# Substitutions in a nanobody against a molybdopterin biosynthesis protein

The target, a molybdopterin biosynthesis protein from Mycobacteriaceae: MVADGNPVGEALHDAVNAGVDVIITSGGTGISPTDTTPEHTVAVLDYVIPGLADAIRRSGLPKVPTSVLSRGVCGVAGRTLIINLPGSPGGVRDGLGVLADVLDHALEQIAGGDHPR

The starting nanobody, numbered sequentially like the target: QVQLQESGGGLVQAGGSLRLSCAASGTISISDRLGWYRQAPGKEREFVAAINYYGRANYADSVKGRFTISRDNAKNTVYLQMNSLKPEDTAVYYCAVLRILEGGSYEVLYWGQGTQVTVSS

A model of the two together, with the target as the first chain:
């Protein structure tokens, strides 16, 4: 029996330990009591990138005004960038568009930057 | 409310080892960390180590390689294995529940009562 108990958090932890560059999740970011992806993501992160998460949720505006209800987070764990996307296909597409503009720069900073302790 | 109770402190000769334990009562968010701080006489409390729910740890530079933090989620308990102890490690050791702030520093949500570790030369 795995002591951690949550598949999302376990998968994030394992991928960080494997040294992957980027992890993207989809779904589990709403305000429903069963939406717990943000909490399990924060459990793994060394620090958050609030501006990126805000840009992703705002990318649905004005077409999808409910996109601001997303509790998705973005951050860094070790050398890994982790990005929560919404569950809808449109939300995923819009969020990937935001990420595409900054991804290379973010990975360069993570590879050469300091990490808080 | 969370309460933290440390144990395992004591007197030890330099080069020796101690294992600290801290039992937590109450509910701790999976997104928060467990950790250890210490305070030597006349000094500010300083960070020693933290561990997330999934077991990934970080350490102060002064203790890397000598101290190991671990946790048992079933027992709601965090441990600090302290090896190769030095007189400079003499301090009251505090268990803590930690929340990550935006900049990656920690906010301490709850402190334990502390346990004395004394390392004689």
């Amino acid at each position: 029996m795995v002591a951690d108990g949550n598949p999302v958090g376990e998968a994030l932890h394992d991928a960080v330990n494997a040294g992957v560059d980027v992890i993207i999740t989809s779904g589990g970011t709403g305000i429903s009591p069963t939406d717990t992806t943000p909490e399990h993501t924060v459990a793994v992160l060394d620090y958050v990138i609030p501006g990126l998460a805000d840009a992703i949720r705002r990318s649905g505006l004005p077409k999808v005004p409910t996109s601001v209800l997303s509790r998705g987070v973005c951050g860094v764990a070790g050398r890994t960038l982790i990005i929560n996307l919404p569950g809808s296909p449109g939300g995923v597409r819009d969020g990937l568009g935001v990420l595409a503009d900054v991804l290379d720069h973010a990975l360069e900073q993570i590879a050469g930057g300091d990490h808080p302790r | 409310q969370v309460q933290l109770q440390e144990s395992g402190g004591g007197l030890v000769q330099a080069g020796g080892s101690l294992r600290l334990s801290c039992a937590a009562s109450g509910t701790i968010s999976i997104s928060d960390r467990l950790g250890w701080y210490r305070q030597a006489p006349g000094k500010e409390r300083e960070f020693v180590a933290a561990i997330n729910y999934y077991g990934r740890a970080n350490y102060a530079d002064s203790v890397k390689g000598r101290f190991t933090i671990s946790r048992d989620n079933a027992k709601n308990t965090v441990y600090l294995q302290m090896n190769s102890l030095k007189p400079e490690d003499t301090a009251v050791y505090y268990c803590a529940v930690l929340r990550i702030l935006e900049g990656g520093s920690y906010e301490v949500l709850y402190w334990g009562q502390g346990t004395q570790v004394t390392v004689s030369s």

All structures and binding changes described here were computed, and none was measured.

1. The first mutant combined Arg33 to His, Asn58 to Lys and Ile100 to Pro. In the nanobody, Arg33 (CDR1) hydrogen-bonded to the target backbone at Val42, Ala43 and Leu45, Asn58 (CDR2) had no lasting partner, and Ile100 (CDR3) lay against target Leu45. The mutant ended up with about the same predicted binding and was not kept. His33 lost the bond to Leu45, Lys58 grazed target Asp46, Pro100 met Val42, and nanobody Leu101 gained a backbone bond to target Val48. Gains and losses may have cancelled.

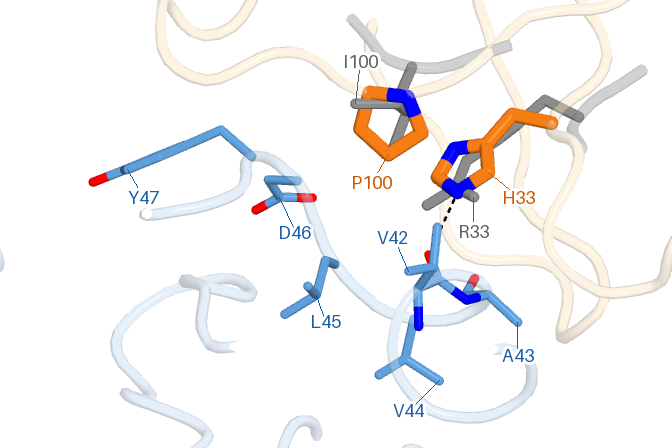
Arg33 to His and Ile100 to Pro beside target Val42 through Tyr47, with old side chains gray, new ones orange and target residues blue. The close-ups each come from a single predicted structure, whose polar contacts are dashed; some don't hold up in repeat predictions, and the text doesn't count them.

2. Ser31 to Asn changed a CDR1 residue resting on Glu39 and Val42 of a target helix. This variant was predicted to bind worse and was dropped. Asn31 traded Glu39 for Ala43, while nanobody Ile30 lost Glu39 and Tyr54 lost its hydrogen bond to target His40. The larger polar side chain probably sat awkwardly against the helix.

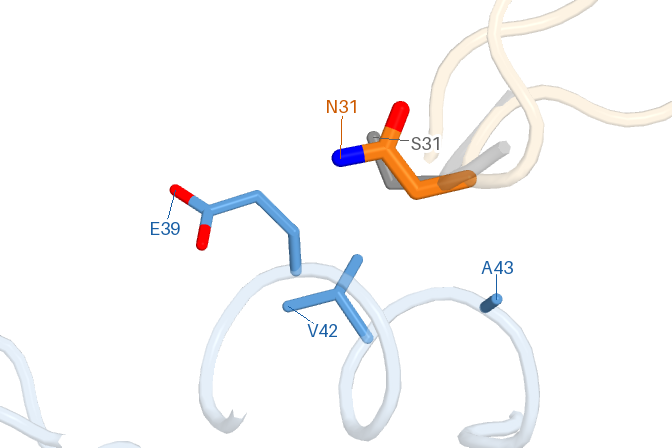
Ser31 to Asn, with target Glu39, Val42 and Ala43.

3. Asn58 to Lys was next made alone, at a position still without a target partner. Predicted binding was better than that of the starting nanobody, making this the best design so far. Lys58 formed a salt bridge with target Asp46, and nanobody Glu102 gained a backbone bond to target Val48. Lysine's reach and positive charge probably let it use a carboxylate that asparagine could not.

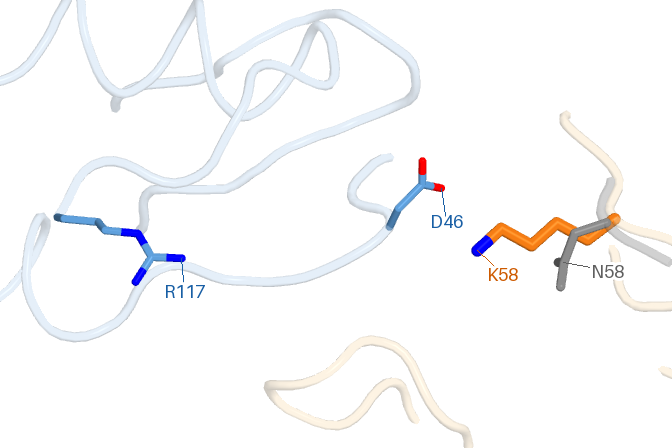
Asn58 to Lys, with target Asp46 and Arg117.

4. Ile30 to Lys, Lys58 to Asn and Ile100 to Phe came together. Ile30 had touched target Glu39 and His40, while Lys58 and Ile100 both met Asp46. The nanobody ended up with far worse predicted binding, and the mutant was discarded. It could not be placed reliably on the target. Undoing the salt bridge probably cost something, but the other substitutions could also have contributed.

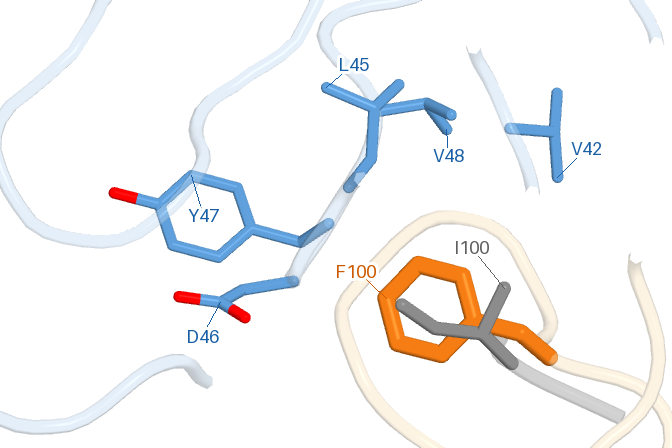
Ile100 to Phe, with target Val42 and Leu45 through Val48.

5. Asn52 to Ile replaced a CDR2 amide that hydrogen-bonded to the backbone of target Ala43. The variant bound worse in the model and was set aside. Ile52 leaned on target Val44, and nanobody Ile30, Arg33 and Arg56 each lost contact with part of the surface. Hydrophobic packing was apparently a poor exchange for a hydrogen bond to exposed backbone.

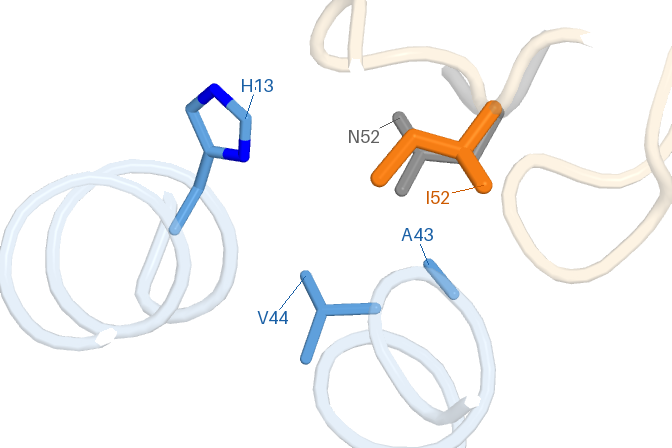
Asn52 to Ile, with target His13, Ala43 and Val44.

6. Ile30 to Val shortened the CDR1 side chain lying against target Glu39 and His40. Computed binding was better than that of the best design so far, and Val30 was carried forward. It touched the same residues, so the contacts did not explain the gain. The smaller branched side chain may simply have fitted more easily.

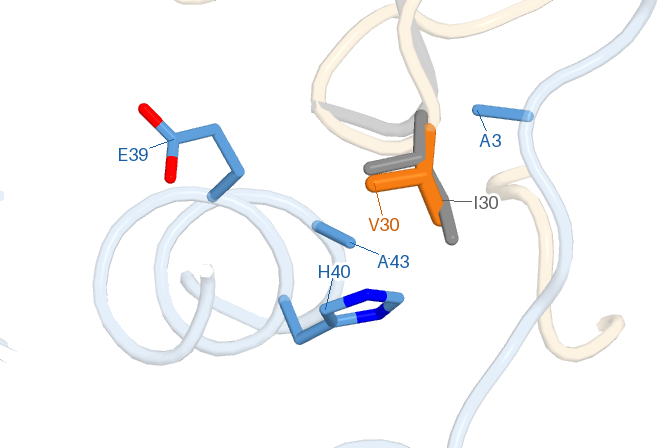
Ile30 to Val, with target Ala3, Glu39, His40 and Ala43.

7. Gly55 to Asn added a side chain where CDR2 just brushed target His13. The nanobody ended up binding worse in the prediction, so the glycine stayed. Asn55 found no consistent partner, and neighboring Arg56 lost target Val16. Glycine may have allowed a loop shape that positioned the arginine.

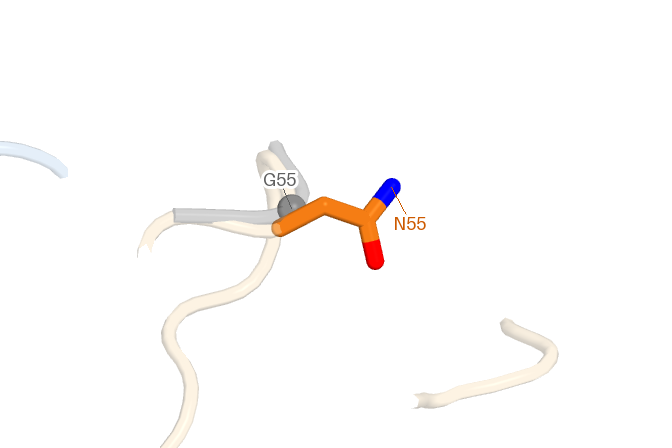
Gly55 to Asn, with no target residue near enough to be drawn.

8. This mutant carried Val30 to Ser, Glu102 to Leu and Gly104 to Asp. Val30 had rested on target Glu39 and His40, Glu102 on Val48 and Pro50, and Gly104 lightly on Asp46 and Tyr47. It was predicted to bind worse and went no further. Ser30 and Asp104 made only glancing contacts, Leu102 disengaged, and nanobody Arg33 and Tyr54 lost hydrogen bonds. The loosening was too widespread to assign to one substitution.

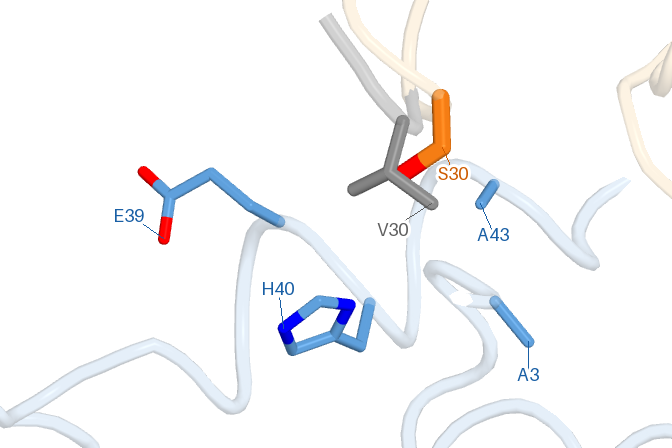
Val30 to Ser, with target Ala3, Glu39, His40 and Ala43.

9. Thr27 to Leu, Arg33 to Met and Asn52 to Phe altered an unengaged CDR1 position and the residues bonding to the target backbone around Ala43. Modelled binding was far worse than that of the best design so far, which stayed in place. Leu27 grazed target Ala3, Met33 made no dependable contact, and Phe52 lay against Ala43 and Leu45. The likeliest cause was that neither methionine nor phenylalanine could supply the lost hydrogen bonds.

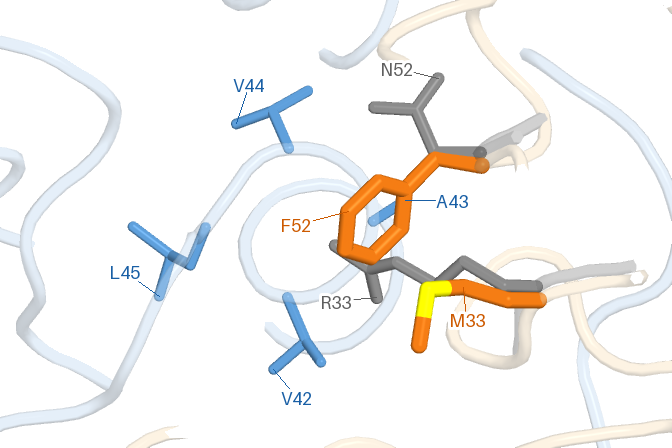
Arg33 to Met and Asn52 to Phe, with target Val42 through Leu45.

10. Thr27 to Tyr, Ser31 to Val and Gly104 to Arg followed. Thr27 had no regular partner, Ser31 touched target Val42, and Gly104 skimmed Asp46 and Tyr47. The nanobody ended up with better predicted binding, and all three were carried forward. Tyr27 reached target Met1 and Ala3, Val31 covered Glu39 and Val42, and Arg104 lay against Tyr47 and hydrogen-bonded to it. Nanobody Arg56 also gained target Ala77, although Glu102 lost its backbone bond. Each substitution added contact, so any could have helped.

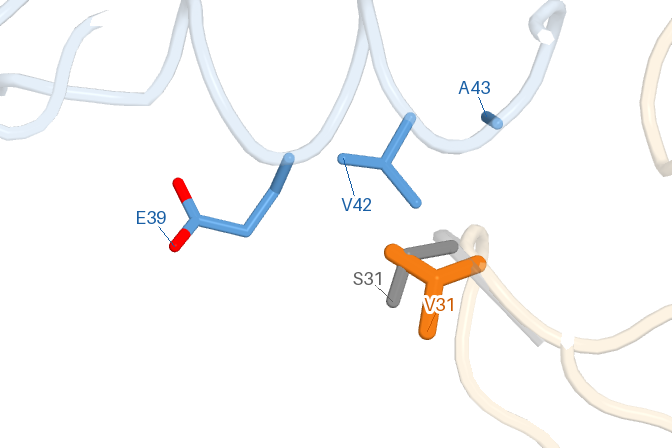
Ser31 to Val, with target Glu39, Val42 and Ala43.

11. Val30 to Ile, Val31 to Ala and Ile100 to Pro were combined. The valines lay along target Glu39, His40 and Val42, and Ile100 now spanned Val42, Leu45 and Asp46. This variant was predicted to bind far worse and was rejected. Ile30 and Ala31 kept their partners, but Pro100 retained only Val42, and nanobody Tyr27 and Tyr54 lost contacts near the target's N-terminus. Thinner packing may have mattered, though Pro100 had been tolerated in the first mutant's combination.

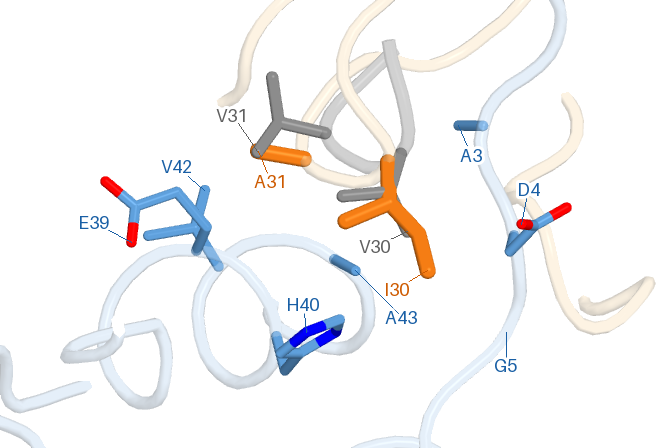
Val30 to Ile and Val31 to Ala, with target Ala3 through Gly5, Glu39, His40, Val42 and Ala43.

12. Next came Tyr27 to Leu, Val31 to Ile and Arg56 to Asn. Tyr27 had touched target Met1 and Ala3, and Val31 had touched Glu39 and Val42. Arg56 lay against Val16 and Ala77, bonded to the Val44 backbone and paired with Asp46. Predicted binding fell far below that of the best design so far, and nothing was retained. Leu27 disengaged, Ile31 kept its partners, and Asn56 only brushed target His13 and Asn17. Losing arginine's reach and charge was plausibly the main cost, though it was not tested alone.

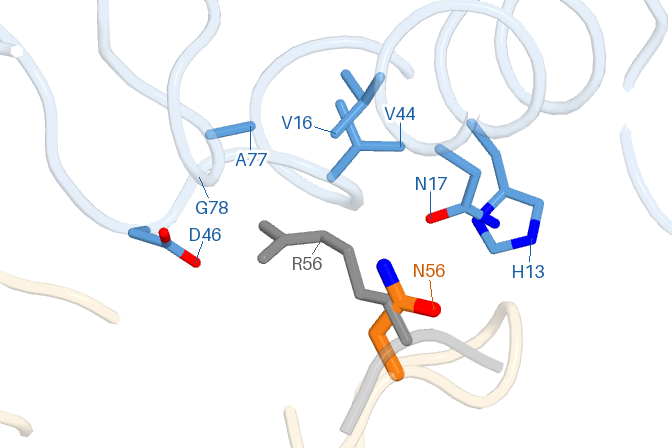
Arg56 to Asn, with target His13, Val16, Asn17, Val44, Asp46 and Ala77.

13. Tyr27 to Thr, Val30 to Ile and Arg33 to His changed CDR1 where it met the target's N-terminus, Glu39 and His40, and the backbone around Ala43. The nanobody ended up with worse computed binding, so the mutant was dropped. Thr27 lost touch, Ile30 kept only His40, and both His33 and nanobody Asn52 were left without their bonds to the target backbone. Histidine's shorter reach may have made it an unreliable stand-in for arginine.

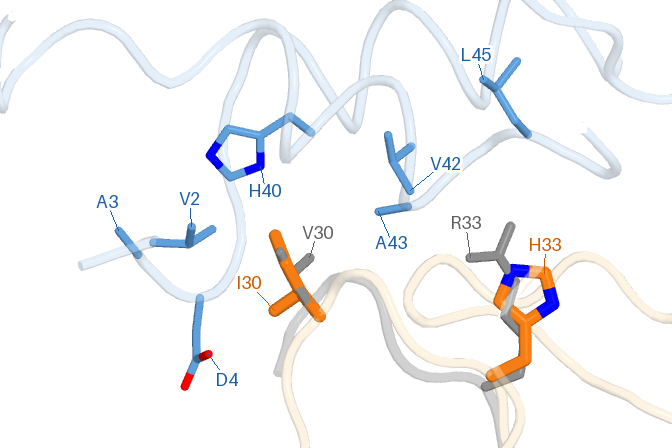
Val30 to Ile and Arg33 to His, with target Val2 through Asp4, His40, Val42, Ala43 and Leu45.

14. Tyr54 to His replaced a CDR2 ring lodged among target Gly5, Gly9, Glu10, His13, Ala43 and Val44, in a residue that hydrogen-bonded to Asn6, His13 and His40. The variant was predicted to bind far worse and was discarded. His54 touched only Gly9, Glu10 and His13, without the hydrogen bonds, and nanobody Val30 slipped off target Glu39 and His40. The smaller ring, lacking a hydroxyl, probably could not bridge the target's helices.

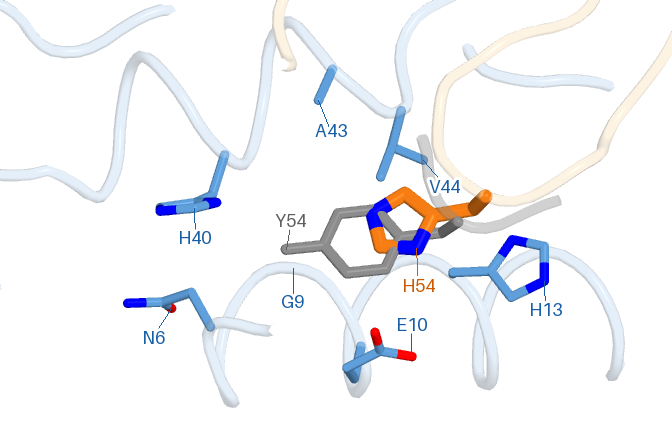
Tyr54 to His, with target Asn6, Gly9, Glu10, His13, His40, Ala43 and Val44.

15. Arg33 to Tyr put an aromatic ring at the position bonding to the backbone of target Val42, Ala43 and Leu45. Modelled binding was far worse than that of the best design so far, so arginine stayed. No trustworthy arrangement of the complex emerged. A hydroxyl on a rigid ring presumably could not replace the flexible, spreading hydrogen bonds of arginine.

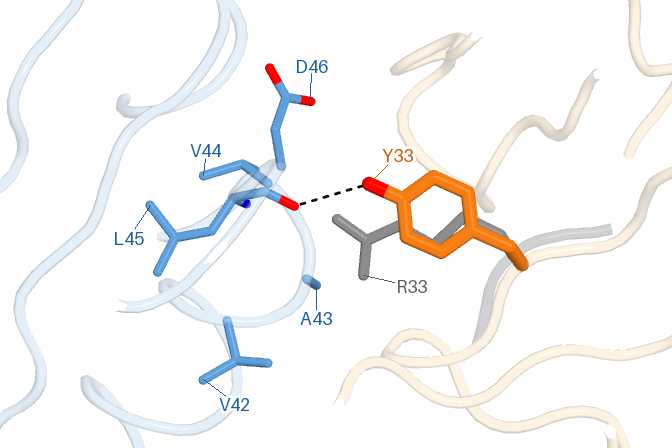
Arg33 to Tyr, with target Val42 through Asp46.

16. Tyr27 to Thr was paired with Gly103 to Ile and Arg104 to Asp. Tyr27 had rested on target Met1 and Ala3, while in CDR3 Gly103 grazed Tyr47 and Arg104 hydrogen-bonded to it. The nanobody ended up with better predicted binding and became the best design so far. Thr27 kept Met1, Ile103 brushed Asp46 and Tyr47, and Asp104 lay against Tyr47 despite the nearby like charge of Asp46. Nanobody Ser29 and Val30 gained hydrogen bonds to the backbone of target Val2. That closer hold on the N-terminus may explain the gain, but no substitution was isolated.

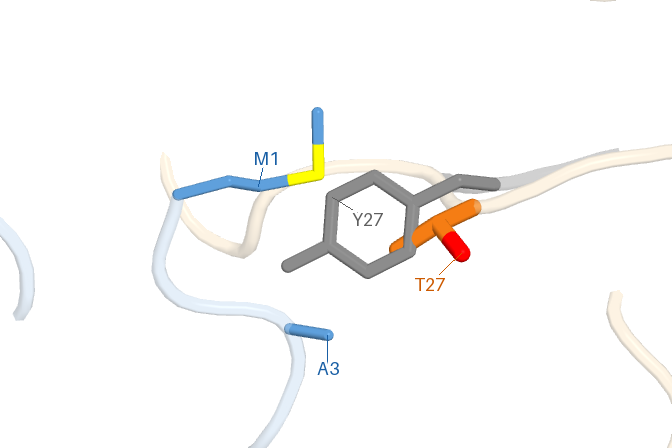
Tyr27 to Thr, with target Met1 and Ala3.

17. Arg33 to Phe again changed the nanobody residue bonded to the target's Val42, Ala43 and Leu45 backbone. This variant bound far worse in the prediction and was not kept. Its position on the target was too uncertain to describe. Phenylalanine has no side-chain donor, so it probably left those backbone groups unsatisfied.

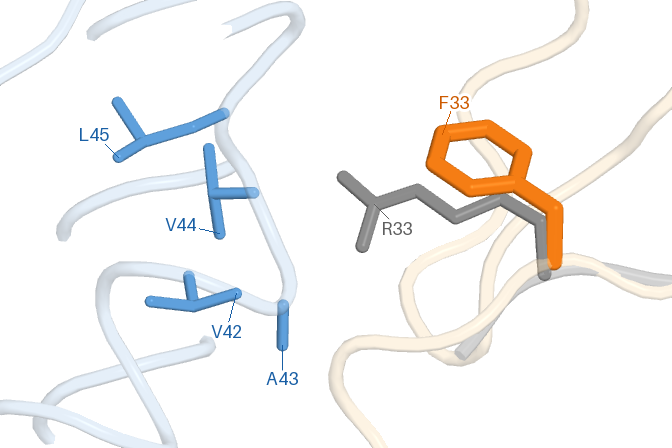
Arg33 to Phe, superimposed on the earlier design's pose, with target Val42 through Leu45.

18. Arg33 to Ala, Tyr53 to Arg and Leu101 to Arg involved every CDR. Arg33 held the target backbone around Ala43, Tyr53 lay on Asp4 and Gly5 and bonded to the latter, and Leu101 made a backbone bond with Val48. Predicted binding was far worse than that of the best design so far, and the mutant was dropped. No dependable binding mode was found. Removing Arg33 was a likely cause, though the new arginines could have shared the blame.

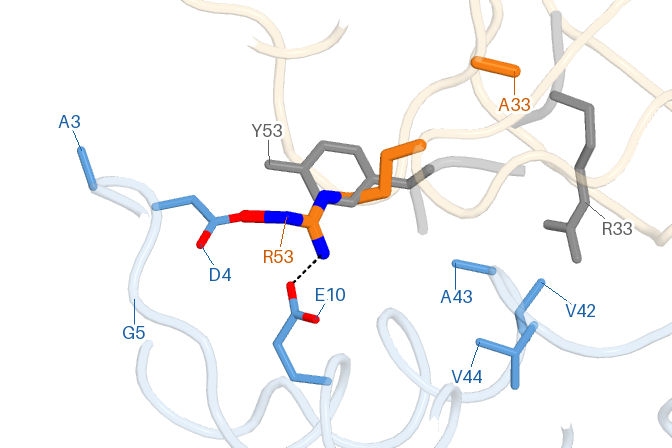
Tyr53 to Arg and Arg33 to Ala, with target Ala3 through Gly5, Glu10 and Val42 through Val44.

19. Ile100 to Met unbranched the CDR3 side chain covering target Val42, Leu45, Asp46 and Tyr47. The nanobody ended up with worse predicted binding, so isoleucine stayed. Met100 lost Val42, and nanobody Leu101 and Glu102 let go of target Val48 and Pro50. Isoleucine's compact shape probably both filled the patch and steadied the loop.

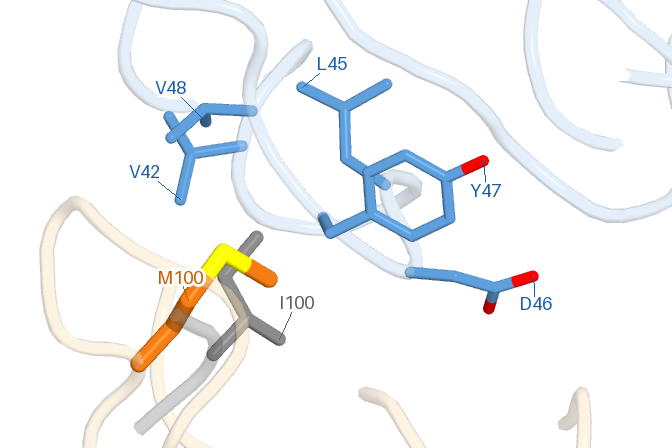
Ile100 to Met, with target Val42 and Leu45 through Val48.

The best design overall was mutant 16, confidently modelled and predicted to bind far better than the start. Its net substitutions were Ile30 to Val, Ser31 to Val, Asn58 to Lys, Gly103 to Ile and Gly104 to Asp.

Its sequence: QVQLQESGGGLVQAGGSLRLSCAASGTISVVDRLGWYRQAPGKEREFVAAINYYGRAKYADSVKGRFTISRDNAKNTVYLQMNSLKPEDTAVYYCAVLRILEIDSYEVLYWGQGTQVTVSS

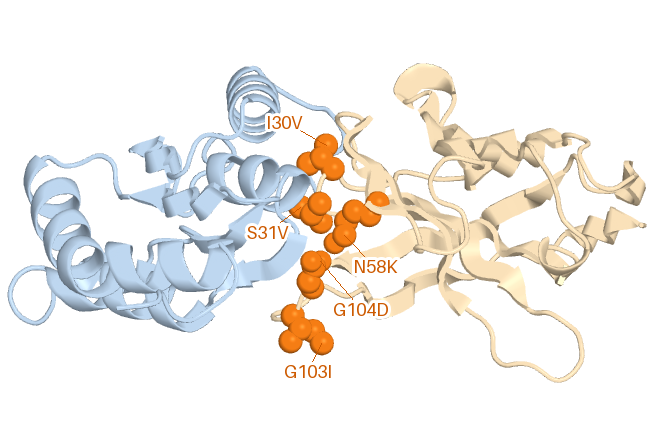
The whole final complex, with the target pale blue, the nanobody pale orange and side chains that differ from the start as orange spheres.

For this target, the predictions favored hydrogen-bond donors facing the exposed backbone from Val42 to Leu45, supplied by nanobody Arg33, Asn52 and Arg56. They also favored a full-sized tyrosine at nanobody position 54, between the target helices carrying His13 and Val44, and long positive side chains at 56 and 58 to pair with target Asp46.

Around that core, compact branched side chains did best: valine at nanobody position 30 and, with less certainty, at 31, and isoleucine at 100 over target Val42 and Leu45. Backbone bonds to target Val2 and Val48 secured the edges of the final model, while nanobody positions 27, 103 and 104 changed only in combination and gave no firm rule. The predictions argued against aromatic rings at 33, hydrophobic replacements at 52, a smaller ring at 54, and asparagine at 31 or in place of Gly55.